The target is tRNA-specific adenosine deaminase from Burkholderiales.

Target sequence: MSFTATEVQAMQLAMEAARQARAVGDTPFGATLVSSEGEILHTSPNRQNSTGDCTAHAEVVLVREATQRFGPERLHGAVVFASGEPCAMCSGAMFWAGIKRVVFAASTQDIGDALGGPVLPARCAEVLEPAQPAVRVEEGLLRDEAVAVLNGR

Starting binder sequence: GMSEAEAIAEIAKEQLKALKEDGPPIDYTDAMNFMLNLISIIRNVMDEEEADELLKEAFDKLQALEDDSDAMKEYAISFYEKYIKELEEKA

Computed backbone of the complex, before any changes:
């Protein structure tokens, strides 16, 4: 439950990317990658509407962009900070990228309450907990701020 | 002690130093990450509506420059220099 200043900063960056997504007409989600050594490497927004790519959720965009910038090995053992709970698709992408830990702010319930729309009901932890190797999932870092971002603030 | 504005200015100065370093040309994704880094920290000392307007204006400008690496880098540098100066004036 205790998060470092760097981890708080990583989530704040994810929320700024979420605001950037909203500003350009994309769904307001963002994600930040922190290396296994604790370095903030990259932040990506949702790009679904701007690219016409239904898979361009923030976490998928993050995996793709960080792989291009740093090579795939740099994602091994890394941590993702996501402004909203990753769906099953994004959870799978992070698993195959070698991510060892995922921290999210707003839950699937929070997202549904703020935005509505279609939902994949499987929780991020339910997808990742039985994985081999396992991926640790933590929730609630800066939750209230993330809910405010979802509501347009 | 150091004020919040002073602390933010010091962080921004380190980011600006990295942005000015010689290296490969920056692309839109690089520039986007520099802009997000700065805006996320200055939001702590700026009115929320002002920060939202700044975010939109900055990214509209950056998008218009996306094929011109030198112009994107120059814009990002000038953006950093402006807000560092404003933060230091608040201190």

Every complex described here is a computed model, and each verdict on binding comes from scoring such models, not from a laboratory measurement.

Step 1: Ser40Val

Evaluate how Ser40Val affects this binder compared with the running best, which at this point is the starting design.

Result: It probably underperforms the running best, by a plain margin, so Ser40 stays. In the running best, Ser40 sits on the binder's second helix and rests against the target's Glu16. In the variant the binder is modelled in a different pose, and Val40 lies against the target's Leu41 instead. A likely reason is polarity: valine is bulkier than serine and has no hydroxyl, so it suits a spot beside a charged glutamate less well. The shift in pose means that more than this one contact changes.

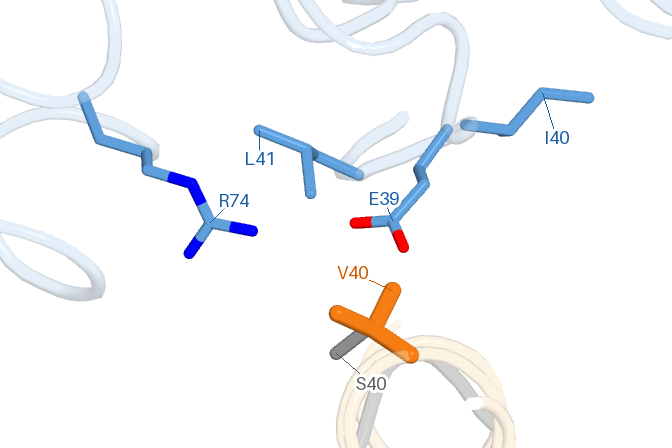
Close-up of Ser40Val, with the old binder laid onto the new pose: old side chain gray, new one orange, and target residues Glu39, Ile40, Leu41 and Arg74 blue. Throughout, dashed lines are the polar contacts of just the one model drawn; only those that persist from model to model count as bonds in the text.

Step 2: Ile8Phe

Would the Ile8Phe variant be a stronger or a weaker candidate for binding the target?

Result: Neither; the two are predicted to be about equivalent, and the running best keeps Ile8. This residue is on the binder's first helix, away from the target, and neither isoleucine nor phenylalanine makes a steady contact there. The one recorded difference is elsewhere: Ser40 of the binder no longer rests against the target's Glu16. Both side chains are nonpolar, so the exchange probably changes little in character, which fits a neutral outcome.

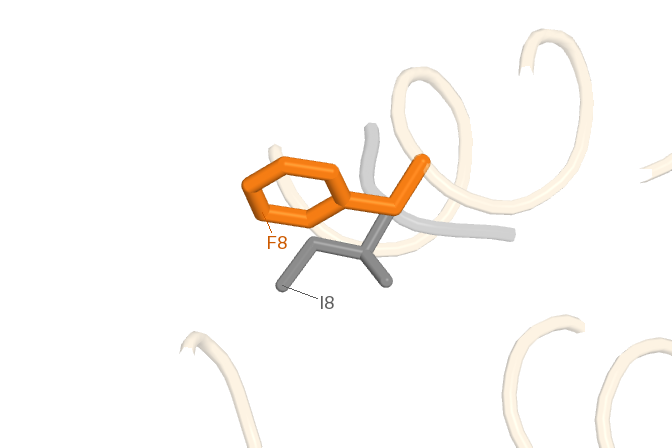
Close-up of Ile8Phe, where no target residue is close enough to be drawn.

Step 3: Lys56Leu

Before I put Lys56Leu on the order sheet, tell me: does it hurt binding to the target?

Result: Yes, predicted binding suffers, plainly though not drastically, and Lys56 stays. The residue is on the binder's third helix, where the lysine only grazes the target's Ala23. Leucine settles more firmly against that same alanine, a pairing of two nonpolar side chains that looks favorable on paper. The contacts therefore don't explain the loss. What can be said is that the mutation also removes a positive charge, and that one added nonpolar contact is not enough to improve the prediction.

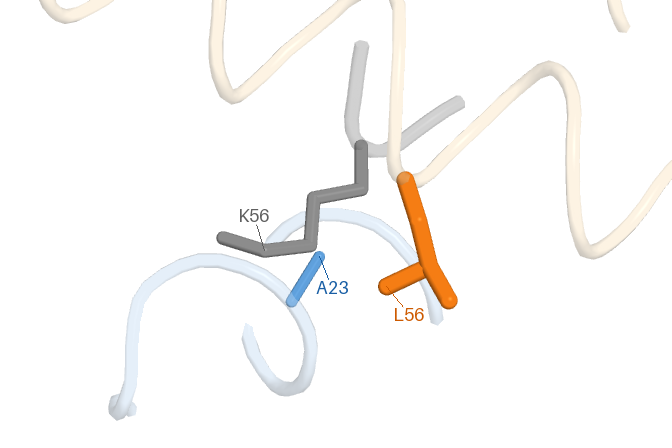
Close-up of Lys56Leu, with target residue Ala23.

Step 4: Leu55Trp

Predict the consequence of Leu55Trp for target engagement.

Result: Probably much weaker engagement, so Leu55 stays. In the running best this leucine, on the binder's third helix, lies against the target's Arg19 and Gln20. With tryptophan in its place, the modelling no longer settles on a trustworthy placement of the binder, so there are no new contacts to interpret. Size is the likeliest problem: tryptophan is far larger than leucine, and the space beside Arg19 and Gln20 may not accommodate it.

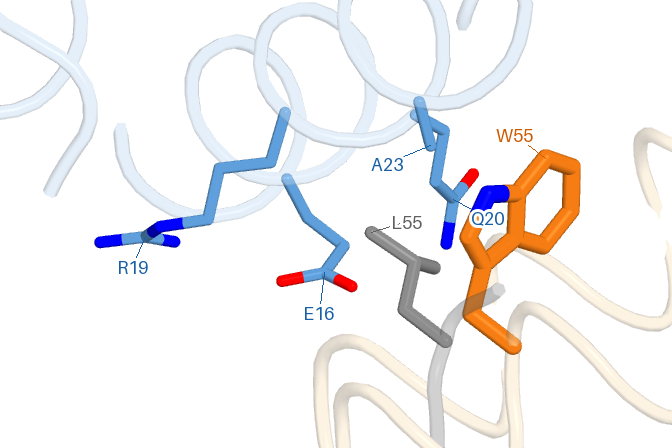
Close-up of Leu55Trp, with target residues Glu16, Arg19, Gln20 and Ala23.

Step 5: Thr29Ile

What happens to binding if we go with Thr29Ile?

Result: It improves, according to the prediction, by a plain margin. Thr29Ile is carried forward, and the running best now has Ile29. The position is on the binder's second helix, facing the target's Glu65. Threonine rests against that glutamate, and isoleucine does the same, so the gain comes without a new partner. Isoleucine is larger and more nonpolar than threonine, and may cover the carbon portion of the Glu65 side chain more fully.

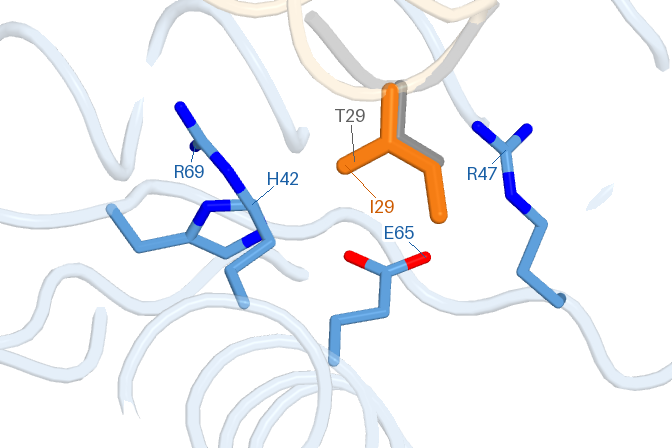
Close-up of Thr29Ile, with target residues His42, Arg47, Glu65 and Arg69.

Step 6: Arg43Phe

Arg43Phe: keep or toss, binding-wise?

Result: Toss; binding is predicted to worsen by a large margin, and Arg43 stays. In the running best, this arginine on the binder's second helix forms a salt bridge with the target's Glu16. It also lies against the target's Arg19, close enough for the two positive charges to be a mild drawback. Phenylalanine carries no charge, so the salt bridge cannot form, and the model gives no reliable placement for the variant. Losing the charge pair with Glu16 is the probable reason.

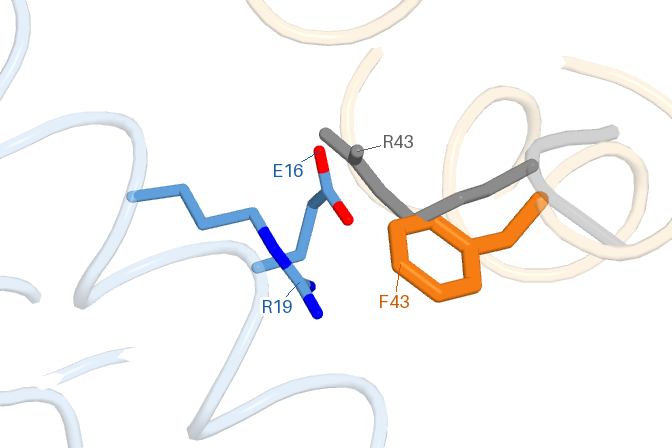
Close-up of Arg43Phe, with the variant laid onto the earlier design's pose and target residues Glu16 and Arg19.

Step 7: Met32Phe

Evaluate how Met32Phe affects this binder compared with the running best.

Result: It probably outperforms the running best, again by a plain margin. Met32Phe is carried forward, so the running best now holds both Thr29Ile and Met32Phe. Residue 32 is on the binder's second helix, where methionine lies against the target's Pro45. Phenylalanine keeps that contact and adds one with the target's Gln20, while the binder's Leu55 now also touches Glu16. The broad aromatic ring probably covers more of the target surface than the slimmer methionine does.

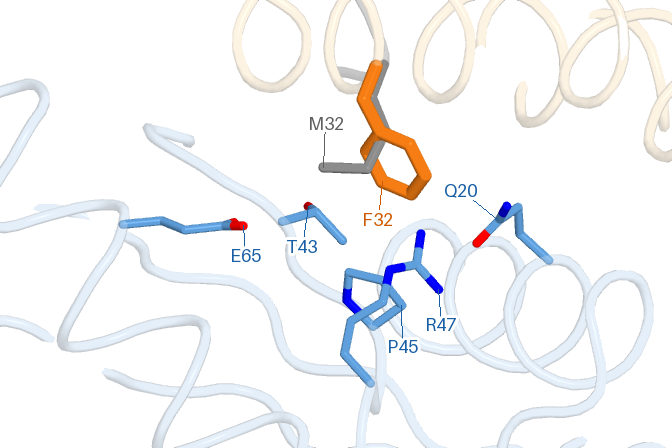
Close-up of Met32Phe, with target residues Gln20, Thr43, Pro45, Arg47 and Glu65.

Step 8: Phe59Tyr

Would the Phe59Tyr variant be a stronger or a weaker candidate for binding the target?

Result: Weaker, it seems, and by a large margin, so Phe59 stays. On the binder's third helix, Phe59 rests against the target's Gln20. Tyrosine keeps that contact and adds Val24 and Arg47 of the target. Elsewhere, the binder's Ile29 gains Arg69 and Arg43 gains a further contact with Glu16, while Ile39 loses its hold on Glu16. On balance the list of contacts grows, so it doesn't explain the drop. The mutation adds only a hydroxyl group, and that extra polarity may be unwelcome here, but this is a tentative reading.

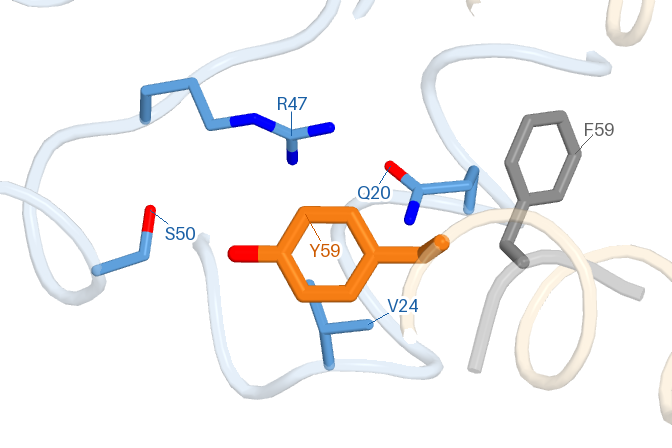
Close-up of Phe59Tyr, with target residues Gln20, Val24, Arg47 and Ser50.

Step 9: Ala12Ser

Before I put Ala12Ser on the order sheet, tell me: does it hurt binding to the target?

Result: Yes, binding is predicted to suffer, by a plain margin, and Ala12 stays. The residue is on the binder's first helix and has no steady contact with the target, either as alanine or as serine. Nothing at the interface accounts for the result. Serine is more polar than alanine, so one possibility is that it fits less comfortably against the binder's own neighboring residues, though the contacts with the target can't confirm this.

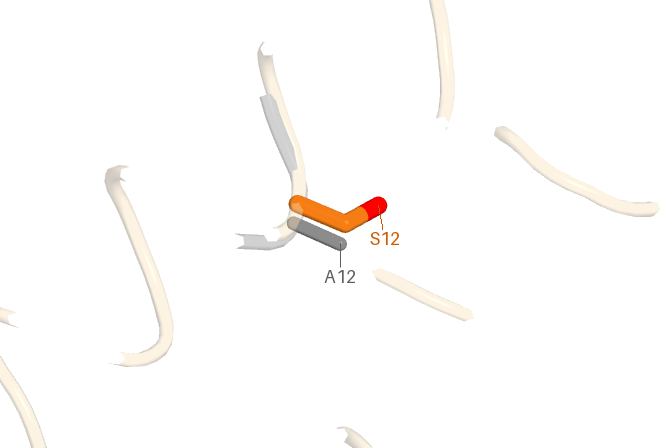
Close-up of Ala12Ser, where no target residue is close enough to be drawn.

Step 10: Ile39Val

Predict the consequence of Ile39Val for target engagement.

Result: Probably no real change in engagement, and the running best keeps Ile39. This residue is on the binder's second helix and rests against the target's Glu16, and valine does the same. Two contacts appear elsewhere: the binder's Asn33 forms a hydrogen bond with the target's His42, and Arg43 lies more closely against Glu16. Neither lifts the prediction. Valine is only slightly smaller than isoleucine and just as nonpolar, which probably explains why the swap is tolerated.

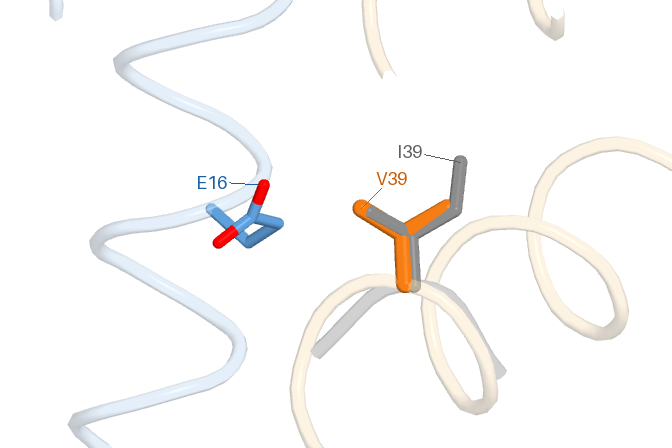
Close-up of Ile39Val, with target residue Glu16.

Step 11: Asn44Ala

What happens to binding if we go with Asn44Ala?

Result: Nothing much; it is predicted to stay roughly unchanged, and the running best keeps Asn44. Although this residue is on the second helix, which supplies most of the binder's contacts, its side chain has no steady contact with the target. Alanine has none either. Trimming a polar side chain that isn't engaged with the target probably costs little, and here it gains nothing.

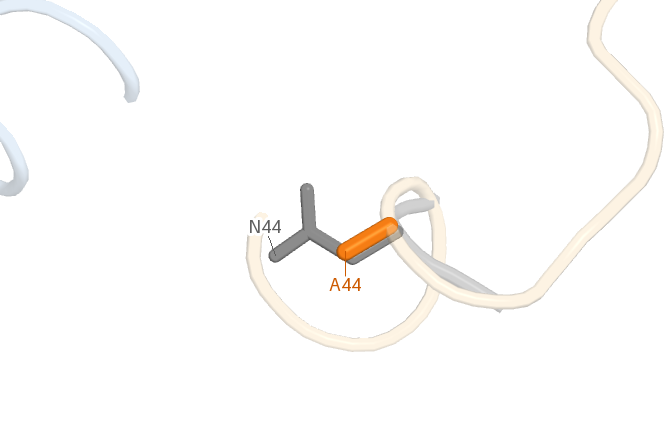
Close-up of Asn44Ala, where no target residue is close enough to be drawn.

Step 12: Phe34Gly

Phe34Gly: keep or toss, binding-wise?

Result: Toss; binding is predicted to worsen by a large margin, and Phe34 stays. The residue is on the binder's second helix but makes no steady contact with the target, before or after. Around it, the binder's Ile29 gains a contact with Arg69, while Ser40 loses one with Leu13. Those small shifts hardly account for so large a drop. More likely, the big nonpolar phenylalanine helps hold the binder itself together, and glycine, with no side chain to speak of, leaves a gap.

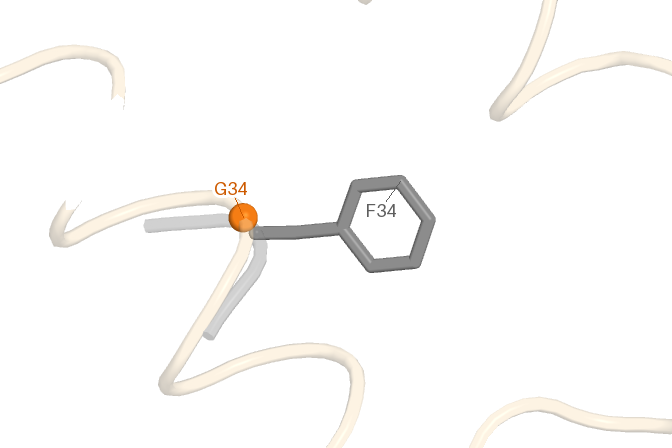
Close-up of Phe34Gly, where no target residue is close enough to be drawn.

Step 13: Arg43Trp

Evaluate how Arg43Trp affects this binder compared with the running best.

Result: It probably underperforms the running best by a large margin, and Arg43 stays. This is the same second-helix position tested in step 6, where the binder's arginine pairs with the target's Glu16 and lies against Arg19. As with phenylalanine, the model finds no dependable placement for the tryptophan variant. Two different aromatic residues now fail here in the prediction, and both lack a positive charge, which supports the view that the salt bridge with Glu16 matters.

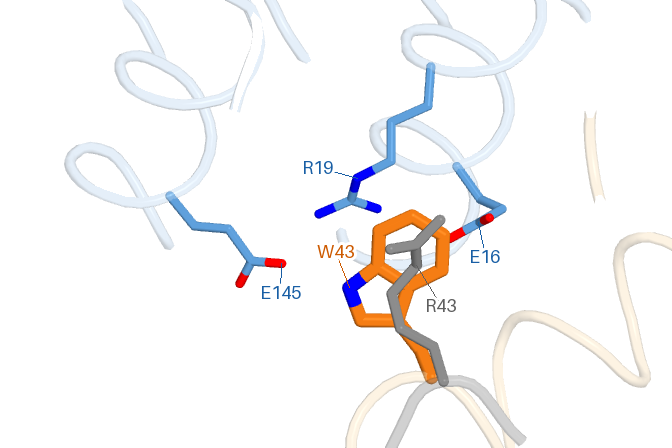
Close-up of Arg43Trp, with the variant laid onto the earlier design's pose and target residues Glu16, Arg19 and Glu145.

Step 14: Leu36Ile

Would the Leu36Ile variant be a stronger or a weaker candidate for binding the target?

Result: Neither; it is predicted to be about equivalent, and the running best keeps Leu36. On the binder's second helix, Leu36 lies against Glu16, Ala17 and Thr43 of the target. Isoleucine keeps only Glu16. The binder's Phe32 picks up Ala17, while Ser40 lets go of Leu13 and Leu55 lets go of Glu16. More contacts are lost than gained, yet the prediction barely moves. The two side chains are equally nonpolar and nearly the same size, which may be why.

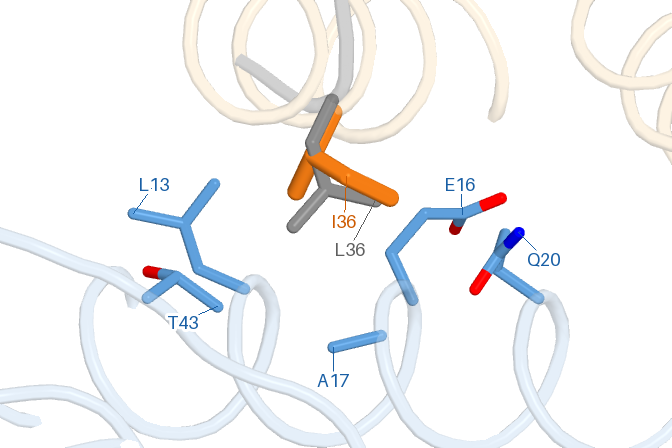
Close-up of Leu36Ile, with target residues Leu13, Glu16, Ala17, Gln20 and Thr43.

Step 15: Asn37Leu

Before I put Asn37Leu on the order sheet, tell me: does it hurt binding to the target?

Result: No, it's essentially neutral in the prediction, and the running best keeps Asn37. This residue is on the binder's second helix, resting against the target's Leu13, and leucine makes the same contact. A nonpolar side chain might be expected to suit a leucine neighbor better, but no gain shows. Asn37 has no hydrogen bond to the target to lose, which probably helps explain why the swap costs nothing.

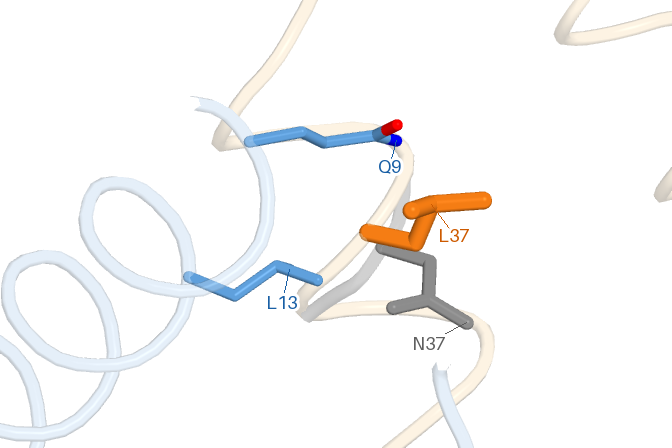
Close-up of Asn37Leu, with target residues Gln9 and Leu13.

The overall best

Which design comes out ahead?

Result: The starting design with Thr29Ile + Met32Phe. It is predicted to bind far better than the start, and its modelled interface is a confident one.

Final binder sequence: GMSEAEAIAEIAKEQLKALKEDGPPIDYIDAFNFMLNLISIIRNVMDEEEADELLKEAFDKLQALEDDSDAMKEYAISFYEKYIKELEEKA

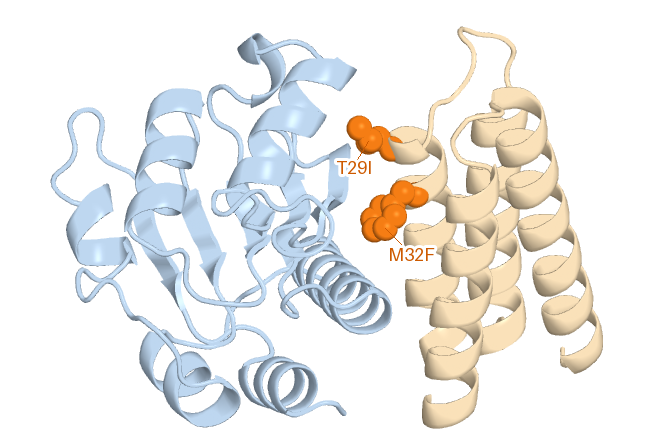
The whole final complex, with the target pale blue, the binder pale orange, and the side chains that differ from the start shown as orange spheres.

What this target wants

What do the predictions favor in a binder for this site?

Result: They favor a helix that lays nonpolar side chains along the target while keeping a few well-placed polar ones. The binder's second helix carries most of the interface. At position 29, isoleucine against Glu65 is favored over threonine. At 32, phenylalanine against Pro45 and Gln20 is favored over methionine. At 36 and 39, a medium-sized nonpolar residue near Glu16 seems to be enough, since close relatives score alike. Position 37, beside Leu13, accepts either asparagine or leucine.

Charge matters most at position 43. Arginine pairs with Glu16 there, and both aromatic replacements fare far worse. Asp30 forms a salt bridge with Arg69, and Asn33 makes a hydrogen bond to the backbone of Thr43. Neither was varied, so keeping them is a sensible precaution, not a tested rule.

On the third helix, the predictions favor leucine at 55 over tryptophan and phenylalanine at 59 over tyrosine. Other replacements there remain untested.

The things to avoid are losing the positive charge at 43, forcing a very large side chain in at 55, and putting valine at 40. Residues that never touch the target also deserve care: Phe34Gly and Ala12Ser are both predicted to weaken binding, while Ile8Phe and Asn44Ala make little difference. Finally, extra contacts are no guarantee, as Lys56Leu and Phe59Tyr both gain some and still score worse.